Client: The target is a bacterial DUF393 domain-containing protein: MKPVLIYDHNCAFCRRWVARFKRWDRRDAVALLPLQDPAAPGLARRGVEELRKAVHLVTSDGRVFSGARAVREVCRYLPGGRLIRLCFSLPGVMPLAERAYGWISRRYGPVKD

The starting antibody Fv is: VH: QVQLVESGGGVVQPGRSLRLSCAASGFTDSPYPIHWVRQAPGKGLEWVAVIIILSGSTSYIESVKGRFTISRDNSKNTLYLQMNSLRVEDTAVYYCALYIIGGGLGFSNWGQGTLVTVSS VL: DVVMTQSPLSLAVTLGQPASISCRSTQSLLVYNGVSALNWFQQRPGQSPRRLIYKASERDSGVPDRFSGSESGTDFTLKISRVEAEDVGLYYCMQAVTEPFTFGQGTKVEIK

Folding the sequences together gives this model.
Amino acid sequence: MKPVLIYDHNCAFCRRWVARFKRWDRRDAVALLPLQDPAAPGLARRGVEELRKAVHLVTSDGRVFSGARAVREVCRYLPGGRLIRLCFSLPGVMPLAERAYGWISRRYGPVKD
Amino acid sequence: QVQLVESGGGVVQPGRSLRLSCAASGFTDSPYPIHWVRQAPGKGLEWVAVIIILSGSTSYIESVKGRFTISRDNSKNTLYLQMNSLRVEDTAVYYCALYIIGGGLGFSNWGQGTLVTVSS
Amino acid sequence: DVVMTQSPLSLAVTLGQPASISCRSTQSLLVYNGVSALNWFQQRPGQSPRRLIYKASERDSGVPDRFSGSESGTDFTLKISRVEAEDVGLYYCMQAVTEPFTFGQGTKVEIK
């Protein structure tokens, strides 16, 4: 089963990021799902509010990652992404990536309720 | 390419149980919701239930909650709809329908249907 | 629940003439970025349903180009530009915005 990346389609930054991701995912190894799709909450076992806060990756075995961790995990499915994922294993890299993700999310944020 | 085949329909008395099967074949690696939709004779279509295979999440229309249960066979792409405490108004052709994630926000494929008749 | 209302419920059409079926919802079917979760299905006599249109206006694979869908607000239309004998059957609209997914009452198309 393909892993599924759940993103906010009402967010312009998120749409541009997903477009770049889609071009990088040449093998079509990761399915894309807007959080607005009625299948998204059930697939992730998360409420819409939680899905809106960050990107989510649902792996082929049903594990769910969010935010920077989702970005790290999705890299394993992309050309050259194993090297990028390995870099996240370096000390301090994940805490920095999580802070960067938080800043980007607040700066370019999801649609206001 | 994708085929859905329902089976297990028949005639039963009110209050009894029946189990339907939905056998799915021809899938790629996409995580897919499978839905049950029914059509009473001479009537329109009614959504009944869904299971999301990957997560195991289920949802049901209110009129069947507590009576109908979806389960799956992990060794095959076969889903079951266990129908307990059947009522005359449950008489219908039951279809399974495929919701492909990223496939258009609706049902892309339907099975041929299986008839369930609940009568005394 | 979202109520879907079709009109007409029955339609008799001369071969080669256009047909138009309306579907109205009680709420917006917009899911994201201008995309409406509205499907049209065809059910030929004795057969299971078949998807014709998804996202209100996108023709499914293998569907003849005489079928088209359009939308205006909460009003949706399925058009058949030239009805053929094989187009006889029932037509349903369905919303897939929120569970439970709901269908219109159906429109029976016949050749007169």
């Amino acid at each position: 089963m393909k892993p599924v990346l759940i993103y906010d389609h009402n967010c312009a930054f998120c749409r541009r990021w997903v477009a770049r991701f889609k071009r990088w995912d040449r093998r079509d190894a990761v399915a894309l799902l807007p959080l607005q799709d009625p299948a998204a909450p059930g697939l992730a076992r998360r409420g819409v509010e939680e899905l809106r806060k960050a990107v989510h990756l649902v792996t082929s075995d049903g594990r769910v990652f969010s935010g920077a961790r989702a970005v790290r995990e999705v890299c394993r499915y992309l050309p050259g992404g194993r090297l990028i994922r390995l870099c996240f294993s370096l000390p301090g890299v994940m805490p920095l990536a999580e802070r960067a993700y938080g800043w980007i999310s607040r700066r370019y944020g999801p649609v206001k309720d | 390419q994708v085929q859905l085949v329902e089976s297990g329909g028949g005639v039963v008395q009110p209050g009894r149980s029946l189990r339907l099967s939905c056998a799915a074949s021809g899938f790629t690696d996409s995580p897919y919701p499978i839905h049950w939709v029914r059509q009473a004779p001479g009537k329109g279509l009614e959504w009944v239930a869904v299971i999301i295979i990957l997560s195991g999440s289920t949802s049901y229309i209110e009129s069947v909650k507590g009576r109908f249960t979806i389960s799956r066979d992990n060794s095959k792409n076969t889903l079951y709809l266990q129908m307990n405490s059947l009522r005359v108004e449950d008489t219908a052709v039951y279809y399974c329908a495929l919701y492909i994630i990223g496939g258009g926000l609706g049902f892309s494929n339907w099975g041929q249907g299986t008839l369930v008749t609940v009568s005394s | 629940d979202v109520v879907m209302t079709q009109s007409p419920l029955s339609l008799a059409v001369t071969l080669g003439q256009p047909a138009s079926i309306s579907c109205r919802s009680t709420q917006s079917l917009l899911v994201y970025n201008g995309v409406s979760a509205l499907n049209w299905f065809q059910q030929r006599p004795g057969q299971s349903p078949r998807r014709l249109i998804y996202k209100a206006s996108e023709r499914d694979s293998g569907v003849p180009d005489r079928f088209s869908g359009s939308e205006s607000g909460t009003d949706f239309t399925l058009k058949i530009s030239r009805v053929e004998a094989e187009d006889v059957g029932l037509y349903y609209c369905m919303q897939a915005v929120t569970e439970p997914f709901t269908f219109g009452q159906g429109t029976k198309v016949e050749i007169k």

Consultant: The structures and binding effects, however plausible, are predictions rather than measurements.

Client: Numbering each chain sequentially, heavy-chain Ser30 just grazes target Met1. Would p.Ser30Asn leave the antibody binding any differently?

Consultant: Yes, far more weakly in the prediction, so the start remains the working design. No reliable bound arrangement emerges, and serine's faint contact doesn't explain why.

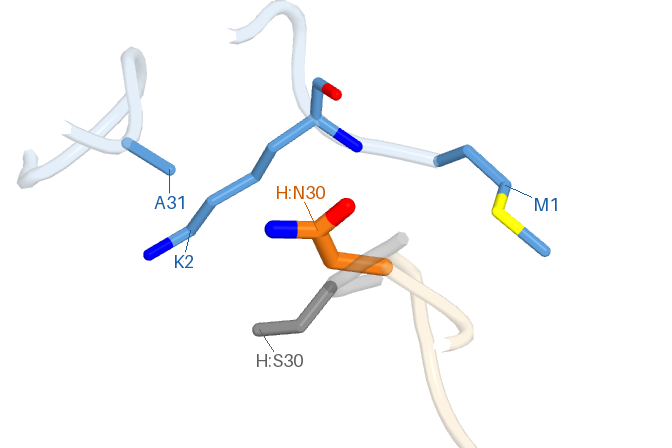
Heavy-chain p.Ser30Asn is overlaid on the earlier pose, with the old side chain gray, the new one orange, and target Met1, Lys2 and Ala31 blue. Here and below, any dashes link polar atoms that lie close in one sampled model; only those that persist from model to model count as bonds in the text.

Client: Light-chain Tyr32 rests against target His9, Pro34 and Gln36. Does p.Tyr32Pro strengthen binding?

Consultant: No, predicted binding gets much weaker, and the antibody's placement becomes uncertain. Proline removes a broad aromatic surface and may also distort the loop.

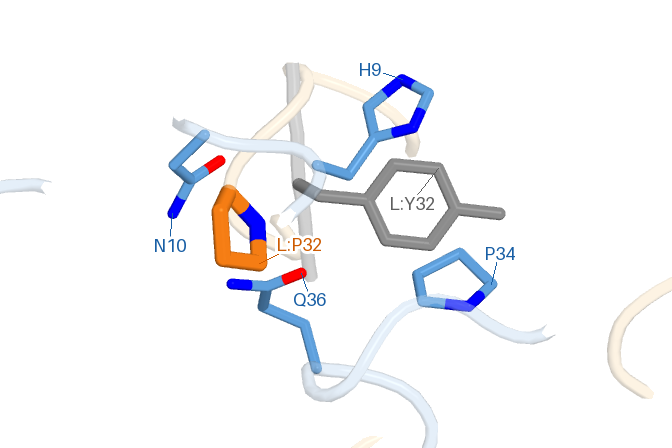
Light-chain p.Tyr32Pro is overlaid on the earlier pose beside target His9, Pro34 and Gln36.

Client: Heavy-chain Ile52 meets target Ala39, Gly42 and Leu43, while heavy-chain Ile101 and Leu105 meet target Leu33 and Asp37, respectively. Do p.Ile52Gly, p.Ile101Thr and p.Leu105Val together improve binding?

Consultant: No, they make modelled binding far worse, with no dependable complex. All three side chains shrink, probably sacrificing nonpolar packing, but their effects can't be separated.

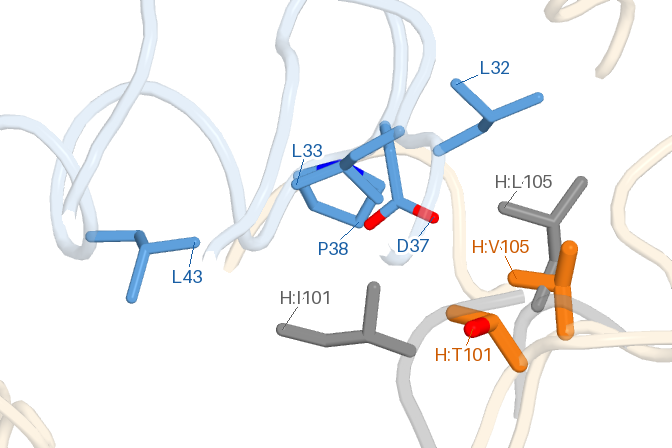
Heavy-chain p.Ile101Thr and p.Leu105Val are overlaid on the earlier pose near target Leu33, Asp37 and Leu43.

Client: Heavy-chain Tyr99 lies against target Asp37 and hydrogen-bonds to it. Where does p.Tyr99Phe land relative to the working design?

Consultant: Far below it in predicted binding, without a convincing fit. Phenylalanine keeps the ring and lacks only the hydroxyl, suggesting that the hydrogen bond to this acidic residue is an anchor.

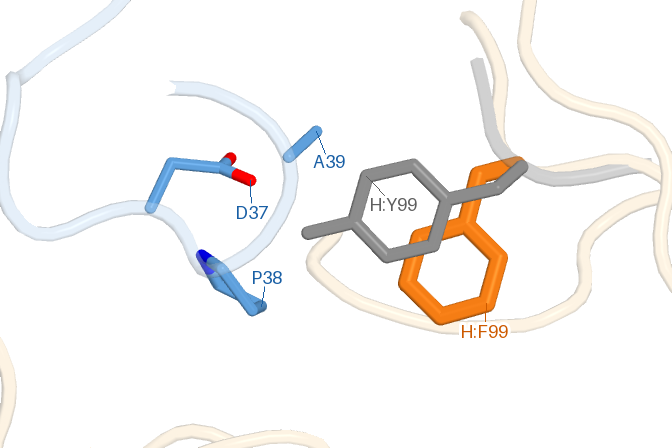
Heavy-chain p.Tyr99Phe is overlaid on the earlier pose beside target Asp37, Pro38 and Ala39.

Client: This step combines heavy-chain p.Leu54Ile and p.Phe107Leu with light-chain p.Asn33Glu. Leu54 touches target Leu43 and Gly62, Phe107 has no lasting contact, and Asn33 touches target His9 while its backbone hydrogen-bonds to target Asn10. Would binding differ?

Consultant: Yes, it is predicted to be stronger, and this becomes the working design. Heavy-chain Ile54 meets target Asp61 and Gly62, heavy-chain Leu107 stays out of regular contact, and light-chain Glu33 only brushes target Asn10. These contacts don't explain the gain, and no single swap can take credit.

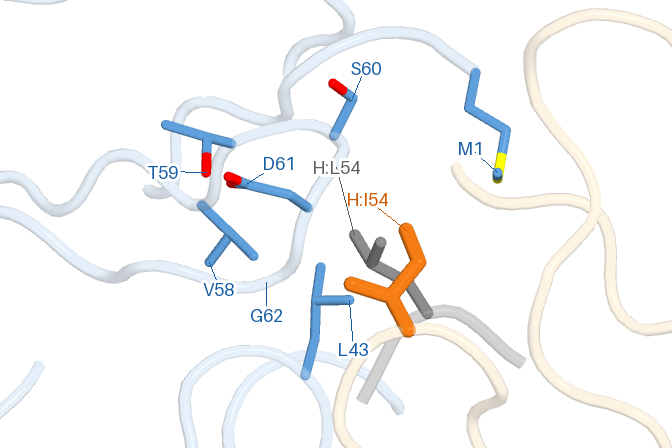
Heavy-chain p.Leu54Ile appears with target Leu43, Asp61 and Gly62.

Client: Light-chain Val31 sits against target Gln36. Does p.Val31Lys strengthen binding?

Consultant: No, computed binding weakens sharply, with no trustworthy placement. A long, charged side chain may fit poorly where compact valine sits.

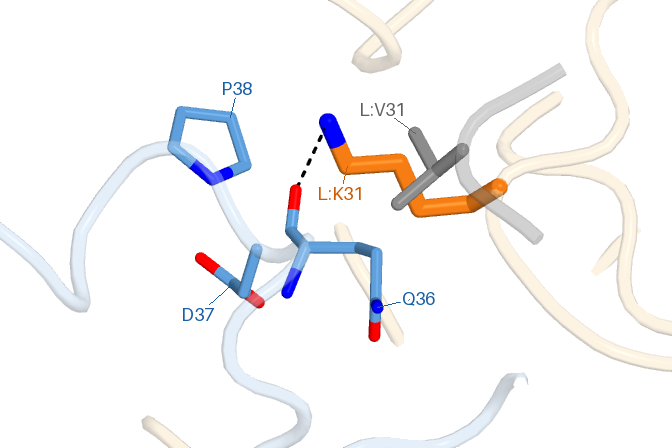
Light-chain p.Val31Lys appears with target Gln36, Asp37 and Pro38.

Client: Heavy-chain Pro33 skims target Ala39. Does p.Pro33Ala improve binding?

Consultant: Yes, the prediction improves, and the swap carries forward. Alanine makes no consistent contact itself, but heavy-chain Pro31 picks up target Val4 and heavy-chain Ile101 picks up target Ala39. Removing the rigid ring may let nearby residues settle closer.

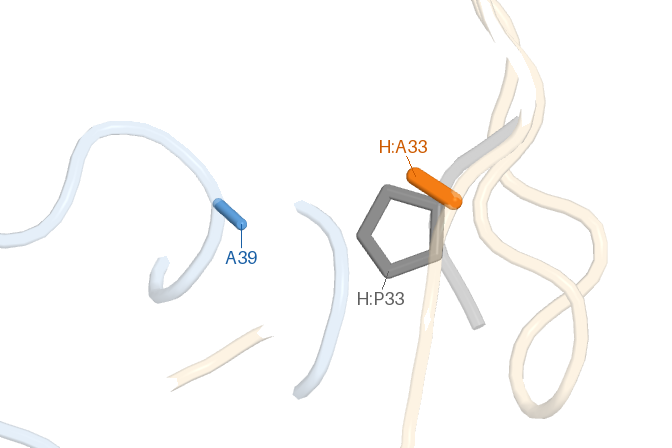
Heavy-chain p.Pro33Ala is shown beside target Ala39.

Client: Heavy-chain Pro31 now touches target Met1, Val4 and Ala31; heavy-chain Ser57 touches target Gly42; and heavy-chain Ile101 touches target Leu33, Ala39 and Leu43. Where does combining p.Pro31Asp, p.Ser57Ala and p.Ile101Trp land?

Consultant: Far below the working design, as modelled. On the target, the new aspartate retains only Met1, alanine keeps Gly42, and tryptophan adds Met1 to isoleucine's partners. Heavy-chain Asp29 also loses its backbone hydrogen bond with target Lys2. Charge on a nonpolar patch, extra bulk, or both may disturb that loop.

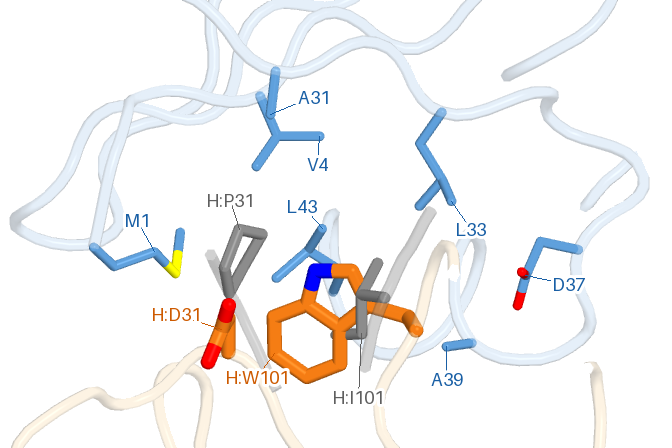
Heavy-chain p.Ile101Trp and p.Pro31Asp appear with target Met1, Val4, Ala31, Leu33 and Leu43.

Client: Heavy-chain Thr28 and Gly104 lack stable target contacts, and heavy-chain Ser30 grazes target Met1. Would p.Thr28Gly, p.Ser30Glu and p.Gly104Thr change how the antibody binds?

Consultant: Yes, it is expected to bind more strongly, and all three join the working design. Heavy-chain Glu30 lies along target Lys2 and forms a salt bridge with it, while the other two remain without stable contacts. That pairing may outweigh the like charge of nearby target Asp28 and heavy-chain Ser55's lost packing against target Arg45, though no variant isolates it.

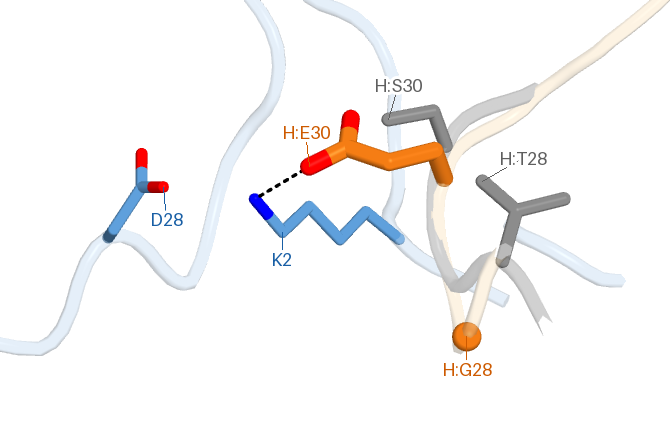
Heavy-chain p.Ser30Glu and p.Thr28Gly appear with target Lys2 and Asp28.

Client: Light-chain Glu99 only brushes target Pro38. Does p.Glu99Gln strengthen binding?

Consultant: No, predicted binding stays about the same, so glutamate remains. Glutamine makes the same glancing contact, suggesting that this charge matters little.

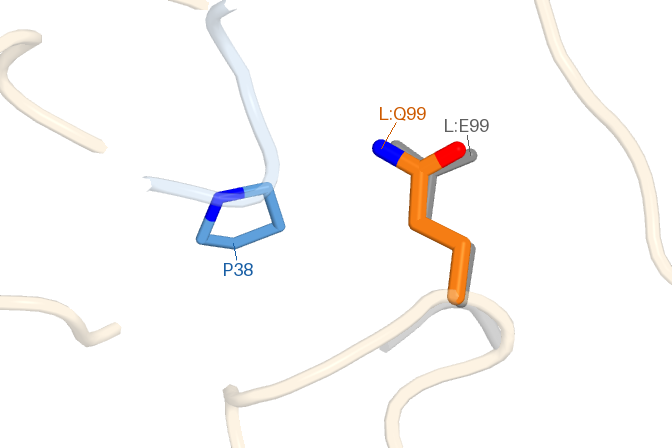
Light-chain p.Glu99Gln is shown beside target Pro38.

Client: Heavy-chain Ile54 now meets target Met1 and Leu43, heavy-chain Tyr99 bonds to target Asp37, and heavy-chain Ile101 covers target Leu33, Ala39 and Leu43. Do p.Ile54Val, p.Tyr99Ala and p.Ile101Lys improve binding?

Consultant: No, computed binding is much worse, and no credible complex emerges. Losing the tyrosine could suffice, given the phenylalanine result, and lysine among nonpolar residues probably adds a cost.

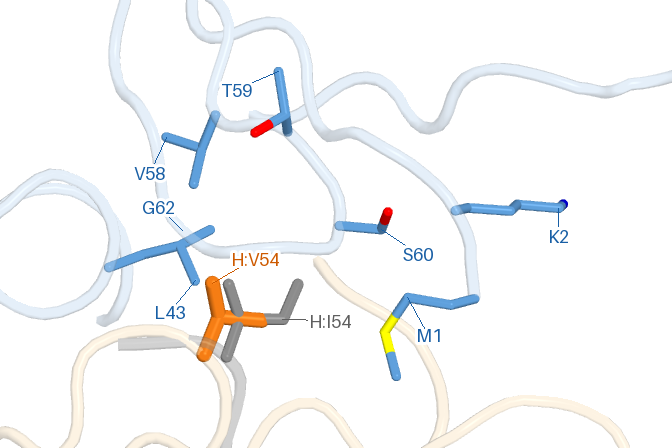
Heavy-chain p.Ile54Val appears with target Met1, Leu43 and Gly62.

Client: Heavy-chain Tyr32 leans on target Met1. Where does p.Tyr32Glu land against the working design?

Consultant: Below it in the predictions. Glutamate holds no steady contact, and packing is lost between heavy-chain Glu30, Pro31 and Ile54 and target Lys2, Ala31 and Leu43, respectively, although the isoleucine gains target Ser60. The ring likely both covers the methionine and supports its neighbours.

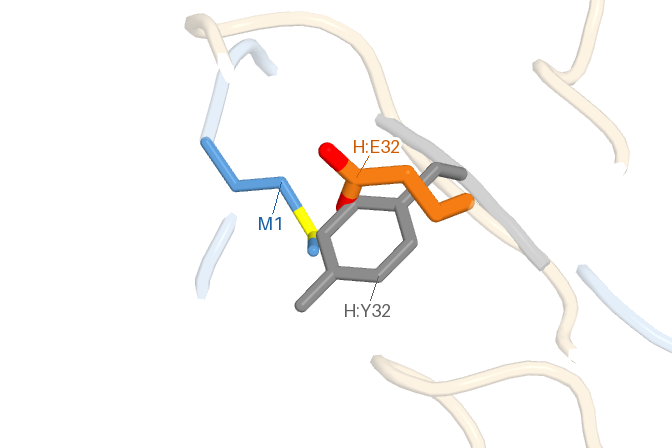
Heavy-chain p.Tyr32Glu is shown beside target Met1.

Client: Heavy-chain Ser55 touches target Leu43, hydrogen-bonds to target Gly42's backbone, and bonds through its own backbone to target Arg45. Heavy-chain Leu105 meets target Asp37, and light-chain Val97 skims target Pro38. Would heavy-chain p.Ser55Asn and p.Leu105Phe with light-chain p.Val97Pro alter binding?

Consultant: Yes, modelled binding is weaker. Asparagine keeps both bonds, adds one to target Leu43's backbone and shifts its packing to target Arg45; the other swaps keep their contacts. However, heavy-chain Tyr99 loses packing against target Asp37, as does heavy-chain Ile101 against target Ala39, which may cost more than the new bond offers.

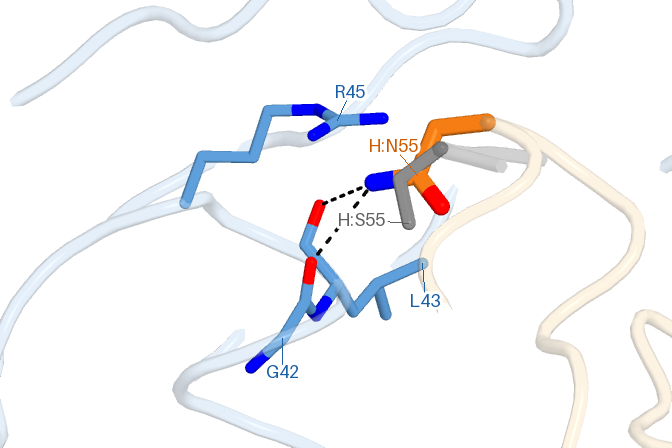
Heavy-chain p.Ser55Asn appears with target Gly42, Leu43 and Arg45.

Client: Heavy-chain Pro31 covers target Met1, Val4 and Ala31, heavy-chain Gly56 grazes target Arg45, and heavy-chain Ser57 meets target Gly42. Do p.Pro31Val, p.Gly56Trp and p.Ser57Thr strengthen binding?

Consultant: No, predicted binding gets far weaker, leaving the placement unresolved. Replacing proline and glycine may reshape both loops, but this step can't single out a cause.

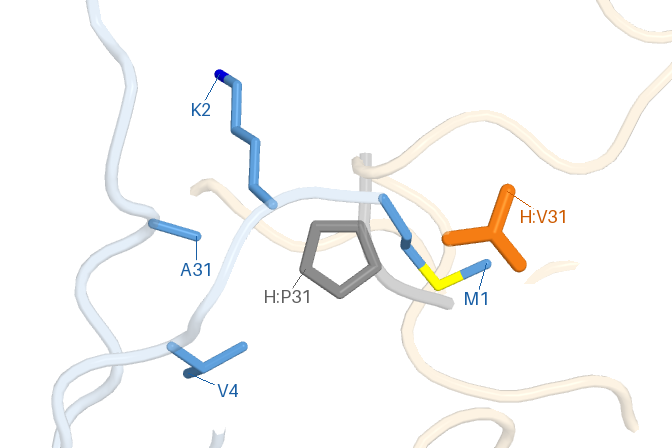
Heavy-chain p.Pro31Val is overlaid on the earlier pose near target Met1, Val4 and Ala31.

Client: Heavy-chain Ile52 rests on the target helix at Ala39, Gly42 and Leu43. Does p.Ile52Tyr improve binding?

Consultant: No, it's predicted to be roughly neutral, so isoleucine stays. Tyrosine covers the same residues. Heavy-chain Ile53, Tyr99 and Ile101 gain target Met1, Ala39 and Val4, respectively, but heavy-chain Ile101 loses target Ala39 and Leu43, so the changes may cancel.

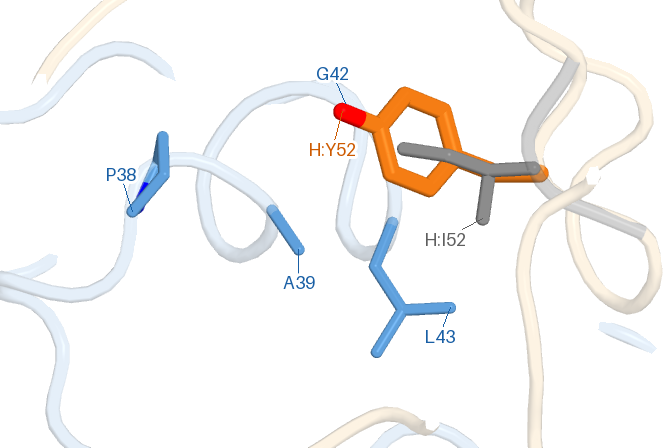
Heavy-chain p.Ile52Tyr appears with target Ala39, Gly42 and Leu43.

Client: Which design comes out best overall?

Consultant: The one carrying heavy-chain p.Thr28Gly, p.Ser30Glu, p.Pro33Ala, p.Leu54Ile, p.Gly104Thr and p.Phe107Leu, plus light-chain p.Asn33Glu. It is predicted to bind far better than the start: VH: QVQLVESGGGVVQPGRSLRLSCAASGFGDEPYAIHWVRQAPGKGLEWVAVIIIISGSTSYIESVKGRFTISRDNSKNTLYLQMNSLRVEDTAVYYCALYIIGGTLGLSNWGQGTLVTVSS VL: DVVMTQSPLSLAVTLGQPASISCRSTQSLLVYEGVSALNWFQQRPGQSPRRLIYKASERDSGVPDRFSGSESGTDFTLKISRVEAEDVGLYYCMQAVTEPFTFGQGTKVEIK

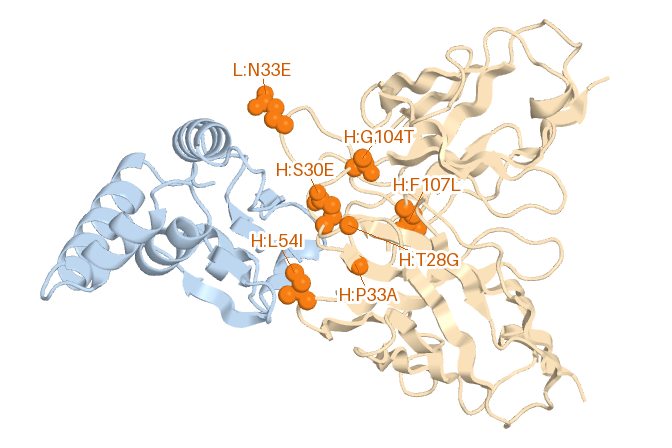
The final complex shows the target in pale blue, the antibody in pale orange and the changed side chains as orange spheres.

Client: What does this target want from a binder?

Consultant: The predictions favor nonpolar packing held by a few polar anchors. On the heavy chain, that means Tyr99 with its hydroxyl for target Asp37, isoleucine or tyrosine at 52 against the target helix, and Ile54 and Ile101 around target Leu43, with Ser55 bonding alongside. Heavy-chain Pro31 and Tyr32 cover target Met1, and alanine is preferred to proline at heavy-chain 33. Target Lys2 takes a backbone bond from heavy-chain Asp29 and a salt bridge from heavy-chain Glu30. On the light chain, compact Val31 suits target Gln36, and aromatic Tyr32 suits target His9 and Pro34.

They disfavor losing that Tyr99 hydroxyl, asparagine at heavy-chain 30, proline at light-chain 32, glutamate at heavy-chain 32 and lysine at light-chain 31. Replacing heavy-chain Pro31 or Ile101 also looks risky, though that evidence comes only from combined swaps.